# Mutating a nanobody against a haloacid dehalogenase-like hydrolase

The target is a haloacid dehalogenase-like hydrolase from Rhodospirillales.

Target sequence: METSPLSDPAPRTRLTPPLLPTLSPDSPVSGPAAAAPPVCGPSGVAFFDFDGTLIHGDSLPMFVGEVIGRRRAALALADAIRSAMHRHVRGRGPGCDFPGSVKAIYLKRTLRGLPVADALAAAERMIPRVRWHQPMLEVLKEHRRQGRRVVVATGALDLYMPALLRGLEVDDLLATGMEVVDGKLTGRLSTANCVRLDKAERVTAWIAGNGPVAATWGYGNHPSDLPMLALMHKGEVIRIRRRSNRR

Starting nanobody, numbered sequentially rather than by an antibody scheme: EVQLVESGGGLVQPGGSLTLSCAASGFRGIVPQMAWYRQAPGKKRELVAGILIPGTTNYMDSVKGRFTISRDNAKNSVYLQMNSLRAEDTAVYYCAASSSYKRPPDAPYDYWGQGTLVTVSS

Structure prediction before any mutation:
Amino acid sequence: METSPLSDPAPRTRLTPPLLPTLSPDSPVSGPAAAAPPVCGPSGVAFFDFDGTLIHGDSLPMFVGEVIGRRRAALALADAIRSAMHRHVRGRGPGCDFPGSVKAIYLKRTLRGLPVADALAAAERMIPRVRWHQPMLEVLKEHRRQGRRVVVATGALDLYMPALLRGLEVDDLLATGMEVVDGKLTGRLSTANCVRLDKAERVTAWIAGNGPVAATWGYGNHPSDLPMLALMHKGEVIRIRRRSNRR
Amino acid sequence: EVQLVESGGGLVQPGGSLTLSCAASGFRGIVPQMAWYRQAPGKKRELVAGILIPGTTNYMDSVKGRFTISRDNAKNSVYLQMNSLRAEDTAVYYCAASSSYKRPPDAPYDYWGQGTLVTVSS
Repeated sequence: METSPLSDPAPRTRLTPPLLPTLSPDSPVSGPAAAAPPVCGPSGVAFFDFDGTLIHGDSLPMFVGEVIGRRRAALALADAIRSAMHRHVRGRGPGCDFPGSVKAIYLKRTLRGLPVADALAAAERMIPRVRWHQPMLEVLKEHRRQGRRVVVATGALDLYMPALLRGLEVDDLLATGMEVVDGKLTGRLSTANCVRLDKAERVTAWIAGNGPVAATWGYGNHPSDLPMLALMHKGEVIRIRRRSNRR
Repeated sequence: EVQLVESGGGLVQPGGSLTLSCAASGFRGIVPQMAWYRQAPGKKRELVAGILIPGTTNYMDSVKGRFTISRDNAKNSVYLQMNSLRAEDTAVYYCAASSSYKRPPDAPYDYWGQGTLVTVSS
């Protein structure tokens, strides 16, 4: 039984002609959008978000679950949300970034004092639990077949992302860095949180420093990736369908 | 502010062994990539071995099976175990590091040590 979503998907931020080259024409409209030849080779670069784009769900709670157990990870997340909400109501702290505040509290309460070796071991335990979004993996592989560079740009942590990407042909990773002192995590970031505007800034810097770049593709989530997608020659908002298909 | 400090160079006989060490400081987190380069007199600097977190390694052909790169992520340190040394391995060895996850050999190494001399001489 085929289904369609009960709600309309959000409009795409730009019209993207064929997402993947095919042996058959895959033209939504015969016309000018299909006339531009795609850039092949290393001057073409595809940027992929990770969570909700290359995988189903969110990798951070999965990672924390491997560190402290799934129940404790869930309770810590709820506690971080409650604490961030309390701070937000009082107008405390730098900035008014509620999701960033939740993440900062969560990381500090769950990862502070963790030996780096234990974090890396937890990353290895994540690998079989990852739920890959197969259609997006095929998009990634097609960019590779066209000789393009593939970059993952994600708010996910540098502690676990390299392990998860081991089996993919990814040329570079822009991730959120975790601070380490004396072989242990402090629970604080060593980089800006690689989301929204900070992600767009890192992608901009990457393009400037990794030339020549003649064409860019971007794949990410609404609304957090809109700044990155706006930088792309061809940006696409990805919505992973609900588990059940509907009409 | 970032510094790379090599140690372990010296004079050895052919067939001998040395272990080079490089300590990275000034990084706030784990360094994604570390590598050893070498430069023999009158030659271009060349990549000897690289290591990318979580542990992927690559080697130049002439050192495969003789050299082993390893790292200690807790200390941001990289090591080069050099066995079965030959006269042609004589060079200044440089430690390099990058904050990038780019695959070698195209990775731009942003940070370099001062080098340590290895002399293989009978």

None of these binders has been made or tested; all structures and outcomes are computed predictions.

## Trial 1: Q33R+P54N

Note that Q33R+P54N improves predicted affinity over the starting design. In the binder's CDR2, Pro54 only grazes the target. Asn54 rests against target Pro162 and hydrogen-bonds to its backbone, while its own backbone bonds to target Arg166. The pose shifts, bringing binder Ile53 against target Leu120 and binder Arg103 against target Val170 and Asp171.

Position 33, in CDR1, makes no lasting contact as either residue. Position 54 is thus the likelier contributor, though the two are not tested separately. Both mutations carry forward.

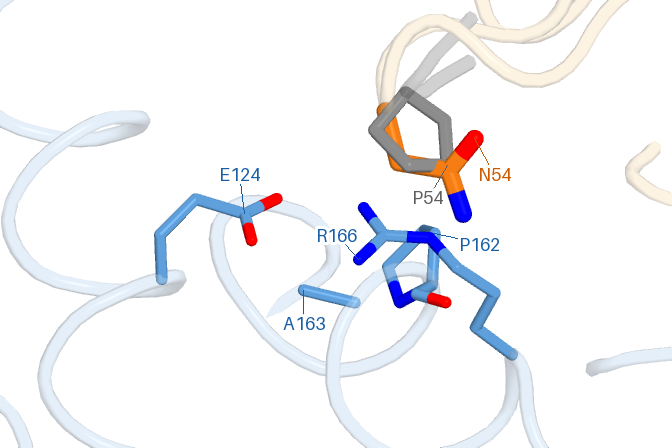
P54N beside target Glu124, Pro162, Ala163 and Arg166, with the old side chain gray, the new one orange and target residues blue. Dashes in these pictures mark polar contacts in a single prediction; the description keeps to bonds found in a majority of the models.

## Trial 2: K102S

For the K102S variant, predicted affinity falls sharply relative to the best design so far. Lys102, in CDR3, lies against target Asp172, bonds to it through the binder backbone, and hydrogen-bonds to target Asn210. Ser102 merely brushes target Asp171 and Asp172. Binder Arg103 gains a hydrogen bond, but it, Ile53 and Tyr101 each lose some packing. In this background, the short serine seems to leave the Asp172 region poorly held. Lys102 stays.

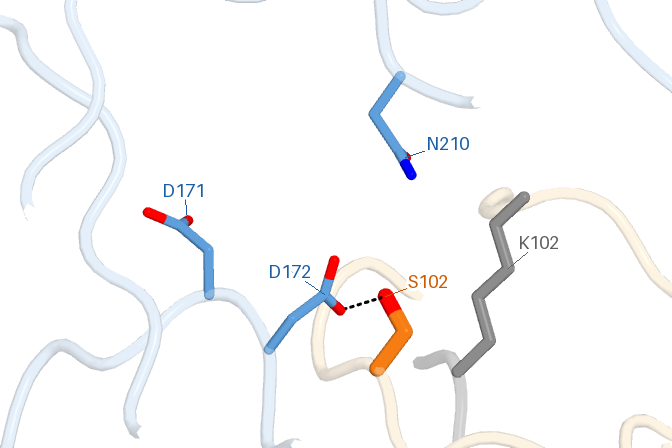
K102S with target Asp171, Asp172 and Asn210.

## Trial 3: G29V+Y101M

With G29V+Y101M, the binder is expected to bind much less tightly. Beforehand, Gly29 in CDR1 skims the target loop around Glu179, and Tyr101 in CDR3 sits against target Asp158, Pro162 and Leu173. The variant cannot be placed reliably on the target, so there are no new contacts to read. Valine might restrict a loop that needs glycine's flexibility, or methionine might be a poor substitute for a flat ring. Neither mutation is kept.

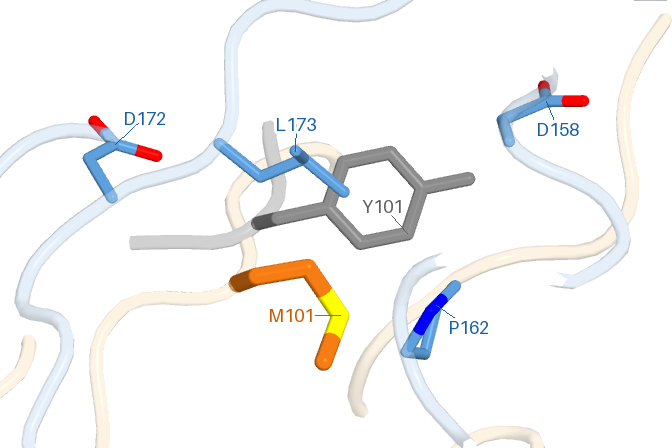
Y101M with target Asp158, Pro162, Asp172 and Leu173.

## Trial 4: I30M+I53N

Carrying I30M+I53N, this binder is predicted to hold the target far more loosely. In CDR1, Ile30 touches target Val116, and Met30 extends that contact to Leu120, Asp158 and Leu159. In CDR2, however, Ile53 nestles against target Leu120 and Pro162, which the polar Asn53 hardly reaches. Losing that hydrophobic fit is a plausible cause, although methionine may carry its own cost: touching more residues need not mean fitting better. Both isoleucines stay.

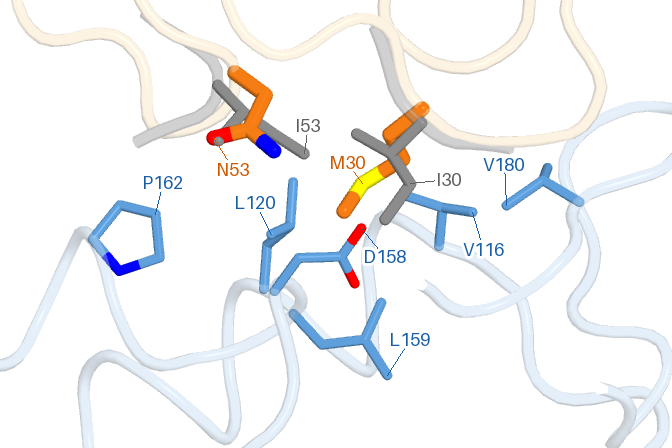
I30M+I53N among target Val116, Leu120, Asp158, Leu159 and Pro162.

## Trial 5: R103I

In silico, R103I should lower affinity for the target. Binder Ile103 preserves arginine's packing against target Val170 and Asp171, along with the main-chain hydrogen bond to Asp171. Binder Lys102 even gains a salt bridge to target Asp172. The contacts do not explain the loss, and Arg103 stays.

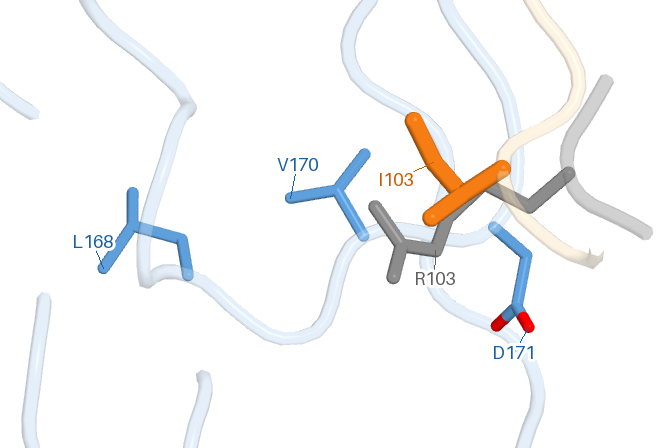
R103I beside target Leu168, Val170 and Asp171.

## Trial 6: P104R

P104R improves predicted affinity for the target. Pro104, in CDR3, has no stable contact, and Arg104 lands near target Arg149, a pairing of like charges that would not normally help.

The benefit may instead come from the accompanying shift in pose, perhaps allowed by removing proline's rigid ring. Binder Tyr101 gains a main-chain hydrogen bond with Leu173 on a target strand, while losing its packing against target Asp158. Binder Lys102 trades its backbone hydrogen bond to target Asp172 for a salt bridge, and binder Arg103 meets target Glu169. P104R carries forward.

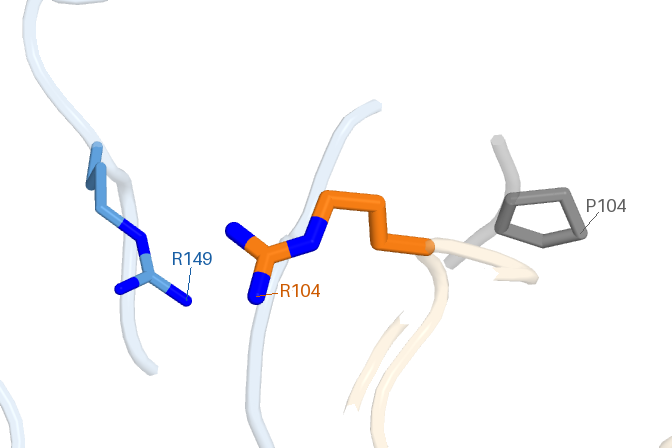
P104R and target Arg149.

## Trial 7: D110T

For the D110T variant, predicted affinity stays about level with the best design so far. The pose shifts, but neither aspartate nor threonine at this CDR3 position keeps a contact with the target, which probably explains why removing the charge matters little. Asp110 stays.

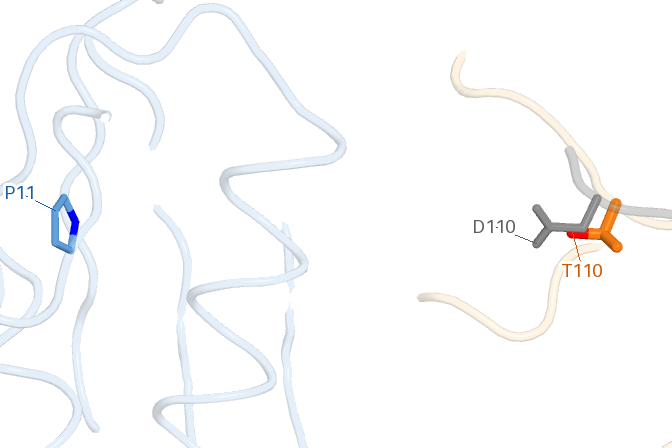
D110T and target Pro11.

## Trial 8: R28L+D110V

With R28L+D110V, the binder is expected to bind far less tightly. Arg28, in CDR1, forms a salt bridge with target Glu179 and a hydrogen bond to the backbone of target Ser190. Leucine can make neither, though it retains the packing against Ser190 and the main-chain bond with target Val180. In the shifted pose, binder Ile53 also leaves target Leu120.

Binder position 110 remains out of steady contact and has already tolerated threonine, so the lost arginine is the likelier cause. Neither mutation is kept.

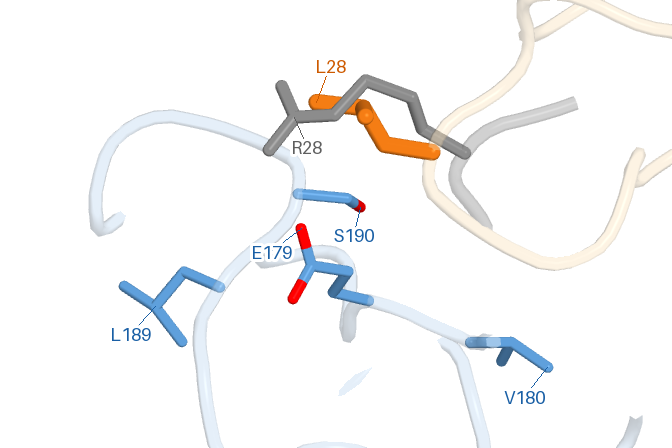
R28L with target Glu179, Val180, Leu189 and Ser190.

## Trial 9: D110W

With D110W in place, this binder is predicted to grip the target more loosely. Unlike Asp110, the bulky Trp110 reaches Ser4 and Pro5 near the target's N-terminus. The pose shifts: binder Ile30 moves from target Asp158 to Val116, and binder Tyr101 meets target Asp172. The contacts give no clear cause for the loss, but reaching this extra surface evidently brings no net benefit. Asp110 stays.

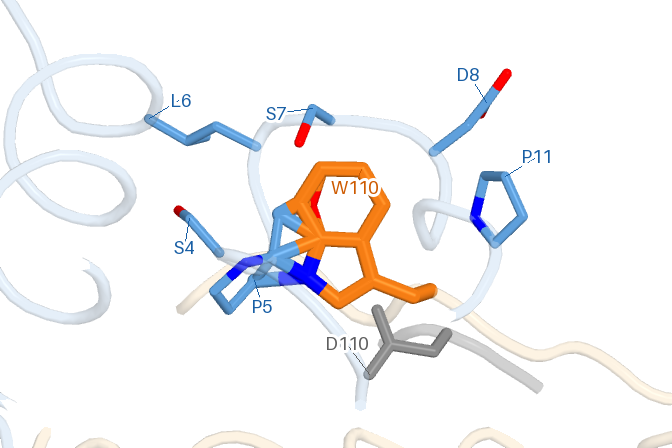
D110W with target Ser4 through Asp8 and Pro11.

## Trial 10: Y101R+K102N

In silico, Y101R+K102N should reduce affinity. The binder adopts a different pose, giving up Tyr101's packing against target Pro162 and Leu173, its main-chain bond to Leu173, and Lys102's salt bridge to target Asp172. Arg101 pairs with target Asp158 but also sits near the positive target Arg202, while Asn102 rests on target Ala205. These new contacts appear to be a poor exchange for the hold on the strand. Both mutations are dropped.

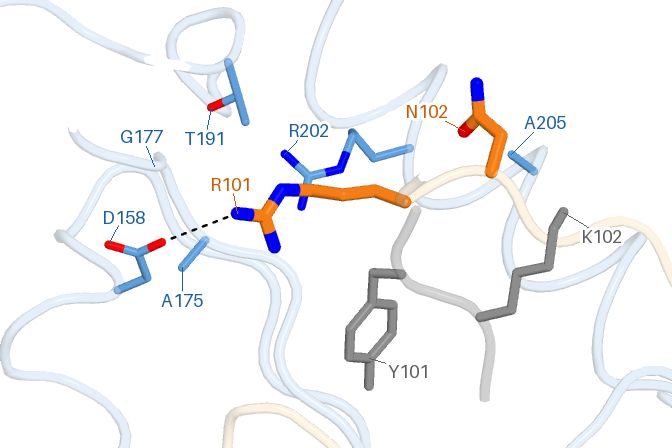
Y101R+K102N near target Asp158, Arg202 and Ala205, with the old binder laid onto the new pose.

## Trial 11: N54D+Y109H

Note that N54D+Y109H leaves predicted affinity about as it is. Binder Asp54 still lies against target Pro162, and a salt bridge with target Arg166 replaces Asn54's hydrogen bonds. Binder position 109 has no persistent contact before or after. As the pose shifts, binder Arg103 gains hydrogen bonds to the target backbone at Leu165 and Leu168, while binder Ile53 loses target Leu120. Gains and losses may roughly cancel, and the pair is not adopted.

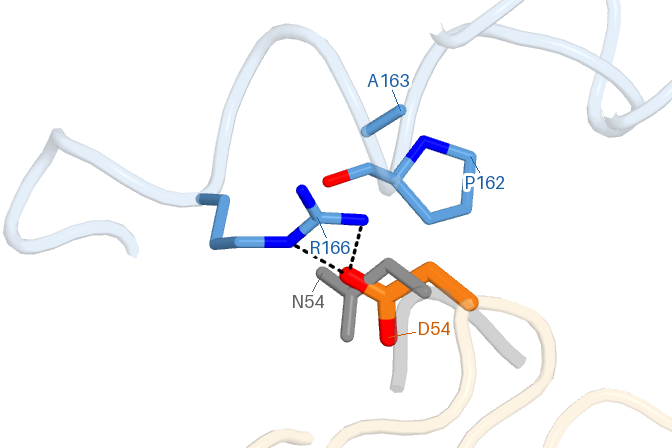
N54D beside target Pro162, Ala163 and Arg166.

## Trial 12: N54Q+K102R

For the N54Q+K102R variant, computed affinity roughly matches that of the best design so far. Both mutations lengthen a side chain while conserving its character. Binder Gln54 keeps contact with target Pro162 but loses Asn54's hydrogen bonds. Binder Arg102 keeps the salt bridge to target Asp172, adds packing against it, and hydrogen-bonds to target Asn210. A better hold by CDR3 may offset a poorer one by CDR2, where Ile53 also slips off target Leu120. Neither mutation carries forward.

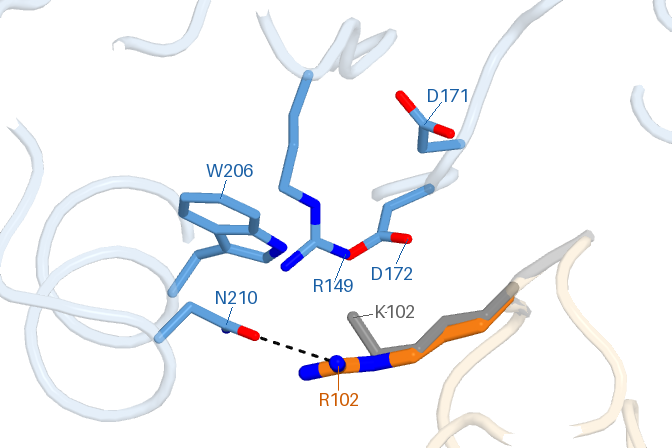
K102R near target Arg149, Asp171, Asp172, Trp206 and Asn210, with the old binder laid onto the new pose.

## Trial 13: N54I+K102S

With N54I+K102S, the binder is expected to bind more tightly. Binder Ile54 exchanges hydrogen bonds for packing against Pro162 and Ala163, a nonpolar patch on a target helix that suits its hydrocarbon side chain. Binder Ser102 hydrogen-bonds to target Asp172 in place of the salt bridge. In the shifted pose, binder Arg103 gives up some packing but gains hydrogen bonds to the target backbone at Leu165 and Leu168.

Compare trial 2, where K102S alone is very costly. Here the binder also has Arg104, which in this design engages target Asp172 and Asn210, lysine's earlier partners. That may make lysine dispensable, or Ile54 may outweigh its loss. Both mutations carry forward.

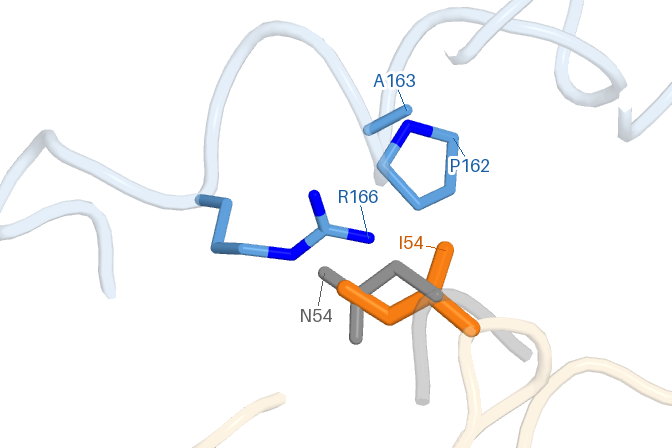
N54I beside target Pro162, Ala163 and Arg166.

## Trial 14: R103Q+R104Q

Given R103Q+R104Q, this binder is predicted to bind much more loosely. Binder Arg103 hydrogen-bonds to the target backbone at Leu165, Leu168 and Val170, a role suited to arginine's several donor groups. Binder Arg104, despite its closeness to target Arg149, forms a salt bridge with Asp172 and a hydrogen bond with Asn210. The shorter, neutral glutamines make only glancing contact.

Binder Tyr101 gains contact with target Asp158, but it and Ser102 lose their hydrogen bonds to the target strand. One or both arginines thus seem to anchor this stretch of CDR3, and both stay.

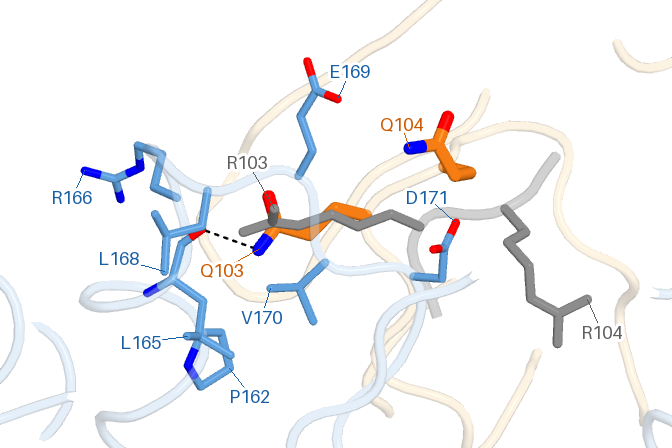
R103Q+R104Q with target Leu165, Leu168, Val170 and Asp171.

## Trial 15: I30Y+R104Y

In silico, I30Y+R104Y should lower affinity greatly. Where binder Ile30 touches target Val116, Tyr30 lies against Asp158 and Leu159 and bonds to the Asp158 backbone. Binder Tyr104 hydrogen-bonds to target Asp171 but lacks arginine's links to Asp172 and Asn210. The shifted pose also separates binder Ile53 from target Pro162 and puts binder Arg103 near the like-charged target Arg144. Either ring could be unsettling the wider interface, and neither is kept.

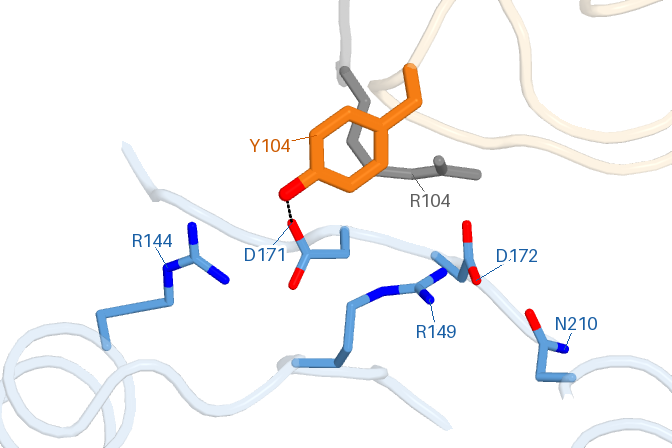
R104Y among target Arg144, Arg149, Asp171, Asp172 and Asn210.

## Trial 16: Y101H+R104A

Y101H+R104A weakens predicted affinity for the target. Binder His101 finds hydrogen bonds with target Leu173, Arg202 and Asn210 and touches Leu174, but lacks tyrosine's packing against Pro162 and Leu173. Binder Ala104 offers a main-chain bond with target Gly209 in place of arginine's contacts. Target Asp172 loses both its salt bridge and its hydrogen bond from binder Ser102, which the new contacts may only partly repay. Neither mutation is kept.

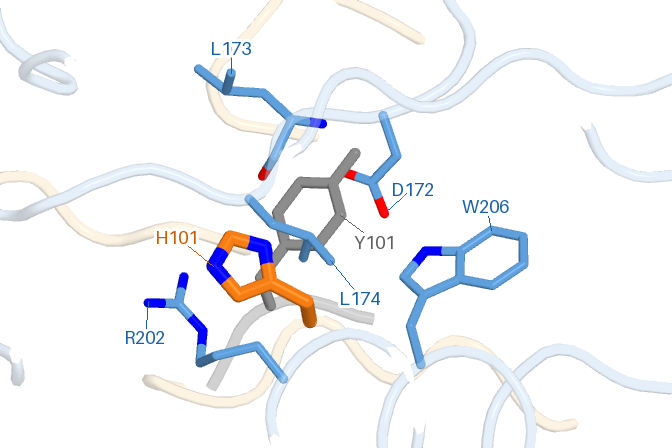
Y101H near target Asp172, Leu173, Leu174, Arg202 and Trp206, with the old binder laid onto the new pose.

## The best design overall

The best design comes from trial 13. It differs from the start by Q33R+P54I+K102S+P104R and is predicted to bind far more tightly, with a confidently modelled interface.

Final sequence: EVQLVESGGGLVQPGGSLTLSCAASGFRGIVPRMAWYRQAPGKKRELVAGILIIGTTNYMDSVKGRFTISRDNAKNSVYLQMNSLRAEDTAVYYCAASSSYSRRPDAPYDYWGQGTLVTVSS

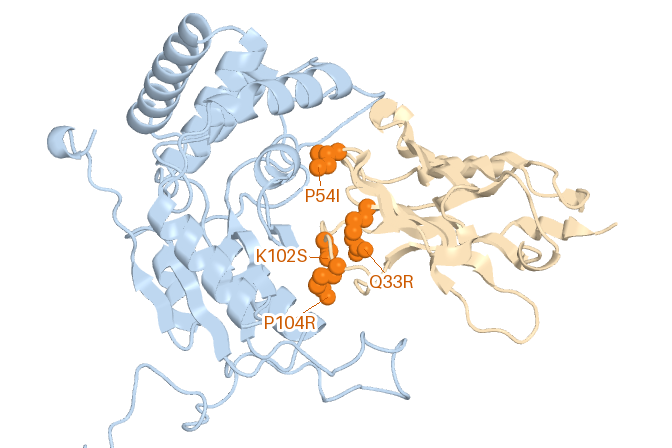
The final complex, with the target pale blue, the binder pale orange and the side chains that differ from the start as orange spheres.

## What this target wants from a binder

The predictions favor a CDR3 that holds the target from Leu165 to Leu173. That means tyrosine at 101 against target Pro162 and Leu173, arginine at 103 to bond to the target backbone, and arginine at 104 to pair with target Asp172. Position 102 depends on context: lysine, arginine and serine can all engage Asp172, but serine fares well only in the design that also has Ile54 and Arg104.

Elsewhere, they favor arginine at binder position 28, opposite target Glu179, and aliphatic side chains at 30, 53 and 54 against target Val116, Leu120, Pro162 and Ala163. Position 54 also accommodates polar residues. Binder Arg33 has no steady contact, and its own contribution is unknown.

The predictions argue against isoleucine at 103 and tryptophan at 110. On the less direct evidence of paired mutations, they also disfavor removing the arginines at 28 or 104, replacing Tyr101, making position 53 polar, or putting a longer or bulkier side chain at 30. Several variants gain contacts yet lose predicted affinity, so each new contact has to be weighed against those it displaces.